The binder, a 115-residue nanobody, covers a mixed surface on the cyclophilin TM1367-like domain-containing protein of a Candidatus Bathyarchaeota archaeon. The site takes in a strand with accessible backbone groups, a loop carrying an aspartate, two neighbouring aromatic residues and a stretch of helix.

Target sequence: MSMDEFEIKIVSEGEELGRFIVKRGFSPRVFHALSNLLPKVGVVSIGNTYVCLNIGLKMGVEKFATDASMGDVGYSPYFQGLVFFTSASSEECRLIRTALIGRMLTPVERLKSLKDGAVVSVLRC

Starting nanobody: QLQLVESGGGLVQAGGSMRLSCAASRNIEDYQMGWHRQAPGKQRELVAKIILELPSYADSVKGRFTISRDNTKNTVYLQMNSLKVEDTAVYYCAARLFGGPSWYWGQGTQVTVSS

A model of the two together, with the target as the first chain:
């Protein structure tokens, strides 16, 4: 694993649904915590502009984003988990207190096939 | 455990309005709250949910239904306007705690819309 970034994949029922990169420069504390946490099971929550995976990560964050773009990846303390923005987001991004941590490497739209309450695997690549 | 009790259902004429309430047995601040419905012979479907203060709706009810919550009363509401016969169903309050996969369901309240 690089000191500055690493890749994570999302797997449902044996099929990879997406990959993203986490960068230390976005949120160093989340970067460190996540690098030590994986692999994990994630529980899906669906918002208007995002798909979220609750992975049980409880922590404070240094900086909250006011906006997110399609393909941005964040951390939310409300969901204790990863947030994948499926469209531009401002109100939801702020309300769920998003710390940006990286970006999707694959089309984020693949995650829209997931349902509320579904369980997926979150793994380092 | 979280218990949910729906009320406010009944018979209403098409074009009318009705407000459902869901009383929770404990604080709901940390829960995703929602309303689902099940018509006879059909699968239960999501109608509306509210995460924090942001609602979302099924396409079939957008513009007609409004979900809201009052955390001080541990209560969730569904305001249903411009009701149609196809809105006839048992309506269930649902809750899911942030951080877990477990769902909590009420016993349901019948809504019947007559033409």
């Amino acid at each position: 694993m690089s000191m500055d970034e690493f890749e994570i994949k999302i797997v449902s029922e044996g099929e990879e649904l997406g990959r993203f990169i986490v960068k230390r420069g976005f949120s160093p504390r989340v970067f460190h915590a996540l690098s030590n946490l994986l692999p994990k099971v994630g529980v899906v929550s669906i918002g208007n502009t995002y798909v979220c995976l609750n992975i049980g990560l409880k922590m404070g964050v240094e900086k909250f984003a006011t906006d997110a773009s399609m393909g941005d990846v964040g951390y939310s303390p409300y969901f204790q988990g990863l947030v994948f923005f499926t469209s531009a987001s401002s109100e939801e991004c702020r309300l769920i207190r998003t710390a940006l941590i990286g970006r999707m490497l694959t089309p984020v739209e693949r995650l829209k096939s997931l349902k509320d309450g579904a369980v997926v695997s979150v793994l380092r690549c | 455990q979280l218990q949910l009790v729906e009320s406010g259902g009944g018979l209403v004429q098409a074009g009318g309005s009705m407000r459902l309430s869901c009383a929770a047995s404990r604080n709901i601040e940390d829960y995703q709250m929602g309303w689902h419905r099940q018509a006879p012979g059909k699968q239960r479907e999501l109608v509306a949910k509210i995460i924090l203060e942001l609602p979302s709706y099924a396409d079939s009810v957008k513009g007609r239904f409004t979900i809201s919550r009052d955390n001080t009363k541990n209560t969730v509401y569904l305001q249903m306007n411009s009701l149609k016969v196809e809105d006839t169903a048992v309506y269930y309050c649902a809750a899911r705690l942030f951080g877990g996969p477990s769902w909590y369901w009420g016993q349901g309240t019948q809504v019947t819309v007559s033409s």

Every structure and outcome here comes from prediction, and no affinity is measured. Residues are numbered sequentially along each chain, not by an antibody scheme.

At the start, binder residues K49 (CDR2) and R96 (CDR3) hydrogen-bond to the target strand V44–I46. K49 also forms a salt bridge with target D116, against which binder W103 rests. Binder I51, L52, L54 and F98 together cover target Y78, F79, E92 and L95. Each mutant is built on the best design so far, called the working design, and compared with it.

## Mutant 1: F98D

The predicted direction of binding with F98D is upward. In CDR3, F98 lies against target Y78 and F79, whereas aspartate only grazes target N54 and Y78. Elsewhere, binder Q32 gains a hydrogen bond to target S45. That may offset the lost aromatic packing, though the contacts do not clearly explain the gain. F98D is carried forward.

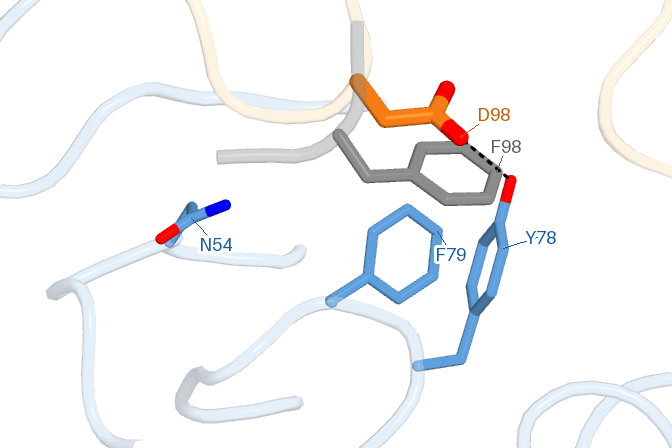
F98D, with the old side chain in gray, the new one in orange, and target N54, Y78 and F79 in blue. Each close-up shows one of several predicted models, with close polar atoms joined by dashes; the discussion ignores those that don't recur across predictions.

## Mutant 2: G100E

There is reason to expect that G100E makes binding stronger. This CDR3 position only brushes target V43, as either glycine or glutamate. Nearby, binder D98 gains hydrogen bonds to target S45 and N54, and binder P101 comes off target V43. The benefit may therefore be indirect, through the shape of the loop. G100E joins the working design.

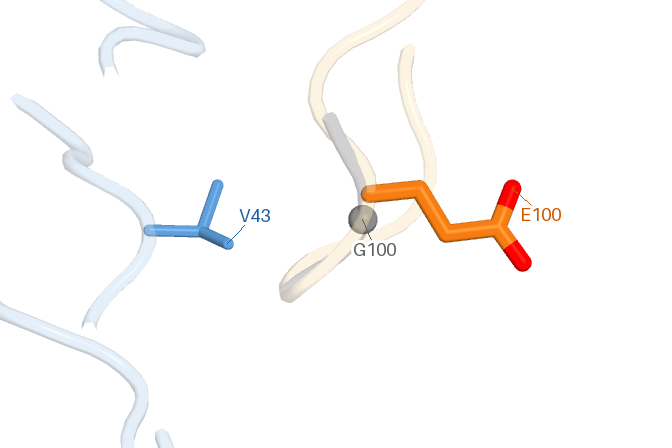
G100E beside target V43.

## Mutant 3: R96K/W103D

With R96K/W103D, predicted binding weakens sharply. The mutant has no reliable placement on the target. In the working design, R96 hydrogen-bonds to target S45 and the V44 backbone and pairs with target D116, which binder W103 also touches. Lysine keeps the charge but lacks arginine's spread of hydrogen-bond donors, and aspartate at 103 would put one acid near another. Either CDR3 substitution could be responsible, and neither is kept.

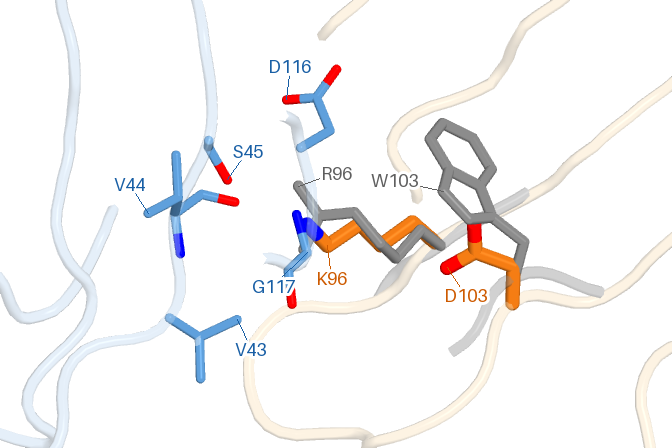
R96K/W103D laid onto the earlier design's pose, with target V43, V44, S45, D116 and G117.

## Mutant 4: L52V

Compared with the working design, L52V produces looser modelled binding. Valine at this CDR2 position still contacts target Y78 and L95, as leucine does. Being shorter, it probably fills this hydrophobic patch less well. L52 stays.

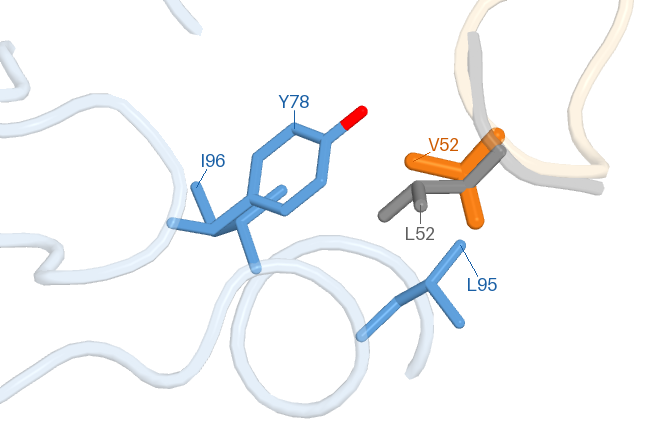
L52V with target Y78, L95 and I96.

## Mutant 5: L52E

What happens to predicted binding with L52E is that it falls steeply. No dependable complex emerges, so the new contacts cannot be read. A carboxylate in leucine's place against target Y78 and L95 would likely shed water without finding a charged partner. The substitution is dropped.

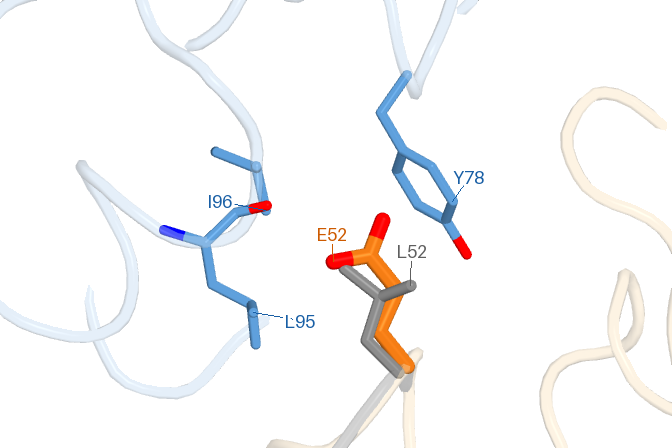
L52E laid onto the earlier design's pose, with target Y78, L95 and I96.

## Mutant 6: E100I

In comparison to the working design, the binder carrying E100I shows essentially no change in computed affinity. Both side chains make only glancing contact with target V43. Since such different residues fare alike, the earlier gain at this position may owe more to replacing a flexible glycine than to adding charge. E100 remains.

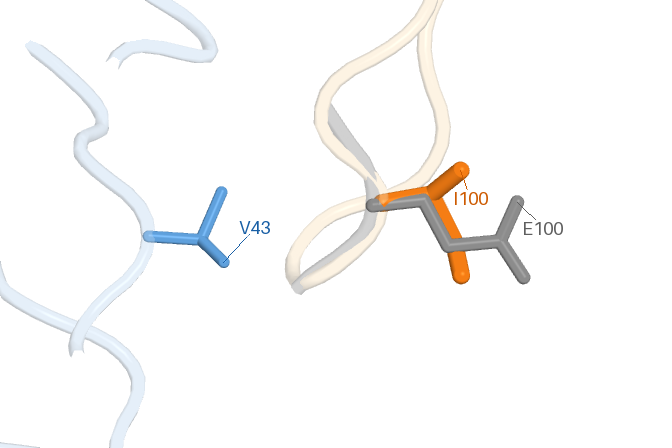
E100I beside target V43.

## Mutant 7: L52R/S56G

For L52R/S56G, the predicted direction of binding is steeply downward. This CDR2 double mutant cannot be placed with confidence. Arginine would bring charge to the patch at target Y78 and L95, echoing L52E. Glycine replaces a serine that scarcely reaches target N48, and could loosen the loop. The two effects are not separated, and both substitutions are discarded.

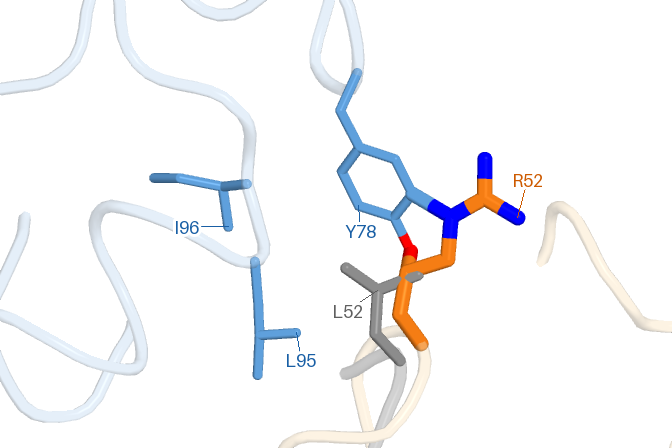
L52R with target Y78, L95 and I96.

## Mutant 8: D98F

D98F can be expected to make binding stronger. The restored phenylalanine trades aspartate's hydrogen bonds to target S45 and N54 for packing against both target Y78 and F79. Binder Q32 loses its bond to target S45, and binder K49 loses some contact with target D116.

Aromatic packing alone cannot explain this, because the opposite substitution is also favoured in mutant 1. The backgrounds differ only in having glycine or glutamate at binder position 100, so the preference at 98 may depend on the surrounding loop. The working design now has F98 and E100.

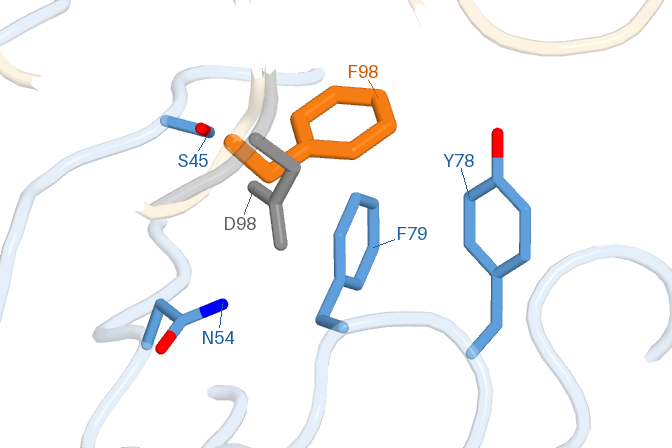
D98F with target S45, N54, Y78 and F79.

## Mutant 9: S56N

With S56N, modelled binding holds steady. Serine hardly meets target N48, while asparagine rests against it and forms a hydrogen bond. That bond may do little more than replace bonds to water. The working design keeps S56.

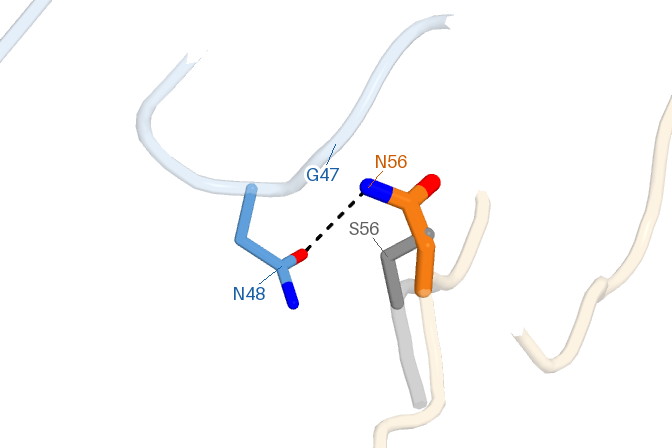
S56N with target G47 and N48.

## Mutant 10: S56Y/G99S

Set against the working design, S56Y/G99S produces much tighter predicted binding. In CDR2, tyrosine spreads over target I46, G47 and N48, where serine only skims N48. In CDR3, position 99 stays in marginal contact with target V43 and N54. Binder Q32 regains its bond to target S45 and binder I51 picks up target Y78, while binder R96 leaves target G117.

The broad ring lying along the target chain is a plausible source of the gain, but neither substitution is tested alone. Both are carried forward.

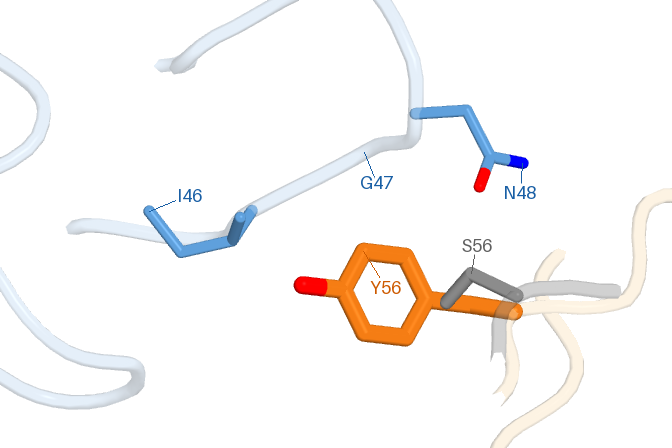
S56Y with target I46, G47 and N48.

## Mutant 11: P55G

What happens to computed binding with P55G is that it stays put. This CDR2 residue hydrogen-bonds to target N48 through its backbone, and glycine preserves the bond. The proline ring appears to add little, and P55 is left in place.

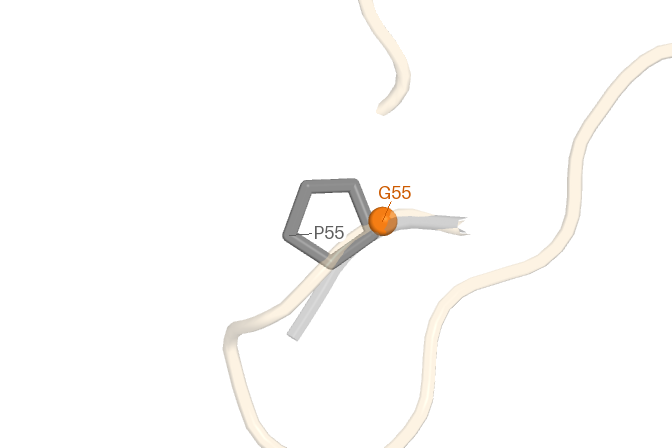
P55G, with no target residue close enough to be drawn.

## Mutant 12: R96N

Relative to the working design, the binder carrying R96N shows a large loss of predicted affinity. Arginine links target S45, the V44 backbone and the D116 carboxylate, whereas the short, neutral asparagine holds no consistent contact. Neighbouring contacts shift too, with binder P101 moving from target G117 and V119 to V43. The site seems to need arginine's reach and charge, and R96 stays.

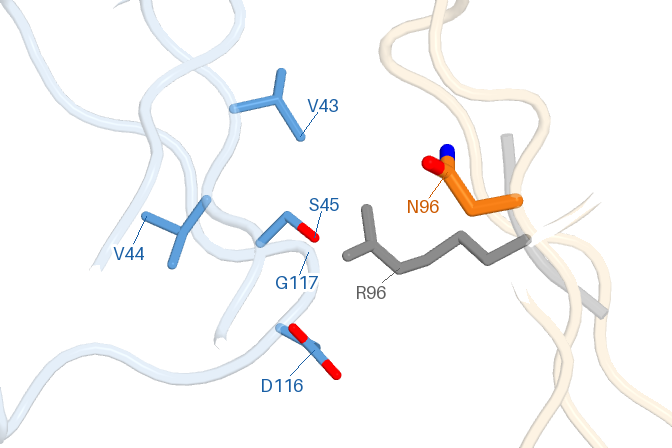
R96N with target V43, V44, S45, D116 and G117.

## Mutant 13: Q32Y

Predicted binding with Q32Y heads sharply downward. In CDR1, glutamine hydrogen-bonds to target S45. Tyrosine instead bonds to and leans on target D116, while binder I51 loses target Y78 and binder Y56 loses target I46. The bulky ring may make its own contacts at the expense of CDR2 packing. It is not kept.

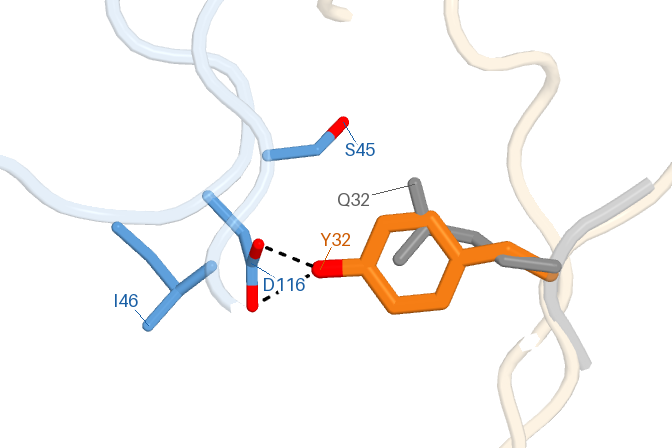
Q32Y with target S45, I46 and D116.

## Mutant 14: Q32S

There is reason to expect that Q32S makes binding weaker. Serine has no lasting target contact and is probably too short to reach target S45. Binder Y56 loses target I46 and binder F98 loses target S45, although binder L52 and R96 gain contacts. With both a larger and a smaller residue faring worse, glutamine's length appears to suit this gap. Q32 remains.

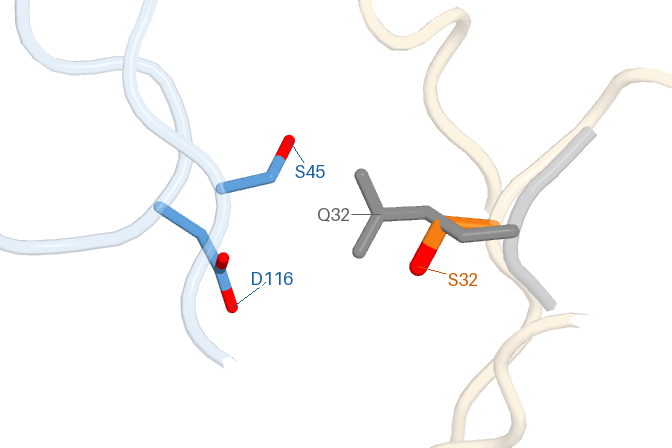
Q32S with target S45 and D116.

## Mutant 15: W103T

With W103T, modelled binding weakens. Tryptophan lies against target D116, while threonine keeps no stable contact. Binder R96 also stops packing against D116, binder Q32 switches its bond from target S45 to D116, and binder I51 loses target Y78. The large indole may help organise the polar contacts around it. W103 is retained.

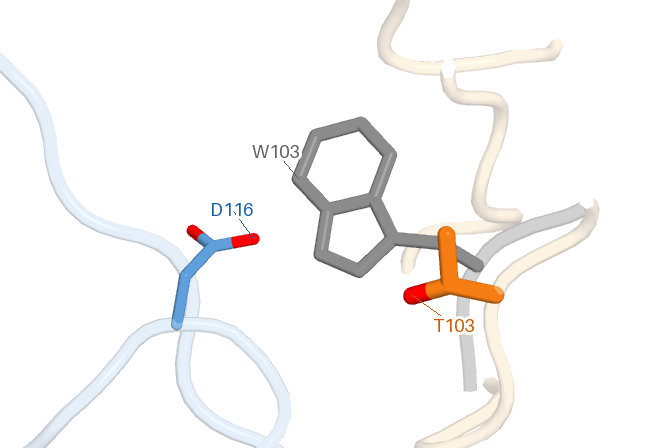
W103T beside target D116.

## Mutant 16: L52Y

Compared with the working design, L52Y produces looser predicted binding. Tyrosine keeps the contact with target Y78 but loses target L95. Binder I51 and F98 both come off Y78, and binder L54 comes off target E91. Taken with L52V and L52E, this suggests a patch that selects for shape as well as hydrophobicity. L52 stays.

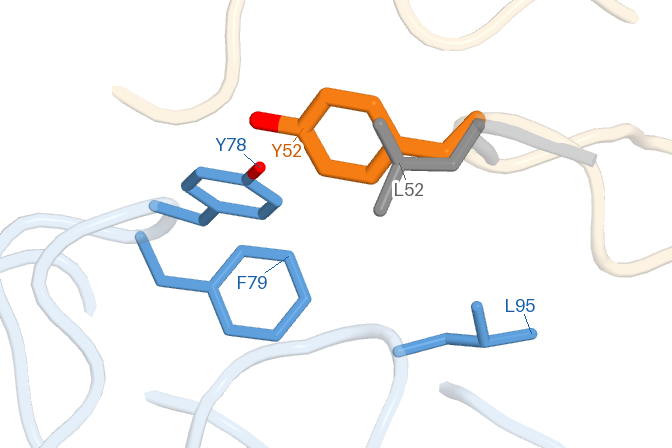
L52Y with target Y78, F79 and L95.

## Mutant 17: K49H

What happens to expected binding with K49H is that it goes down. Histidine preserves this CDR2 position's hydrogen bond to the target I46 backbone and adds packing there, but a hydrogen bond replaces the salt bridge to target D116. Binder Q32 and F98 also lose their contacts with target S45. A mostly neutral histidine is probably a poorer partner for the aspartate than lysine, and K49 is kept.

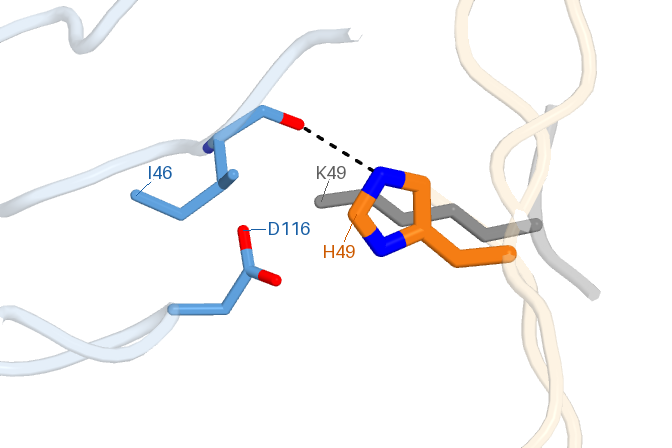
K49H with target I46 and D116.

## The resulting design

The best design overall is mutant 10, which differs from the start by S56Y/G99S/G100E. It is predicted to bind far better than the starting nanobody, and its interface is modelled with confidence.

Final sequence: QLQLVESGGGLVQAGGSMRLSCAASRNIEDYQMGWHRQAPGKQRELVAKIILELPYYADSVKGRFTISRDNTKNTVYLQMNSLKVEDTAVYYCAARLFSEPSWYWGQGTQVTVSS

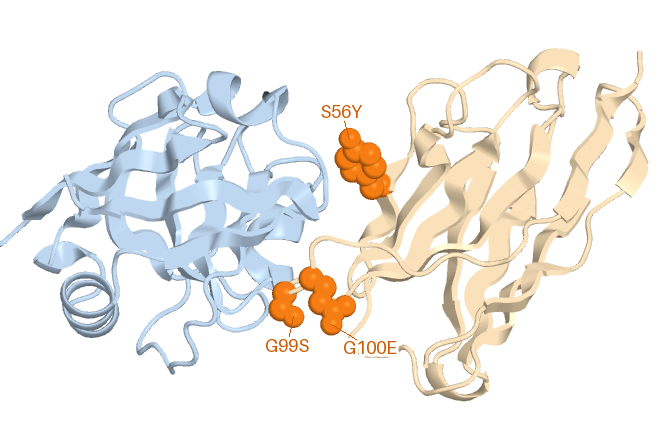
The whole final complex, with the target in pale blue, the binder in pale orange and the side chains that differ from the start as orange spheres.

## What this target wants

At the polar part of the site, the predictions favour long, positive side chains: binder K49 and R96 each bond to the target's V44–I46 strand and pair with its D116. They also favour glutamine at binder position 32, reaching target S45, and tryptophan at 103, against target D116.

Over target Y78, F79 and L95, the modelled interface uses hydrophobic binder residues I51, L52, L54 and F98. Leucine is the best residue tried at 52, phenylalanine beats aspartate at 98 once E100 is present, and 51 and 54 are untested. Binder Y56, lying along target I46–N48, is favoured together with S99. Position 100 accepts glutamate or isoleucine, and 55 accepts proline or glycine.

The predictions argue against charge or a change of size at binder position 52, shorter neutral residues at 49 or 96, serine or tyrosine at 32, and a small side chain at 103.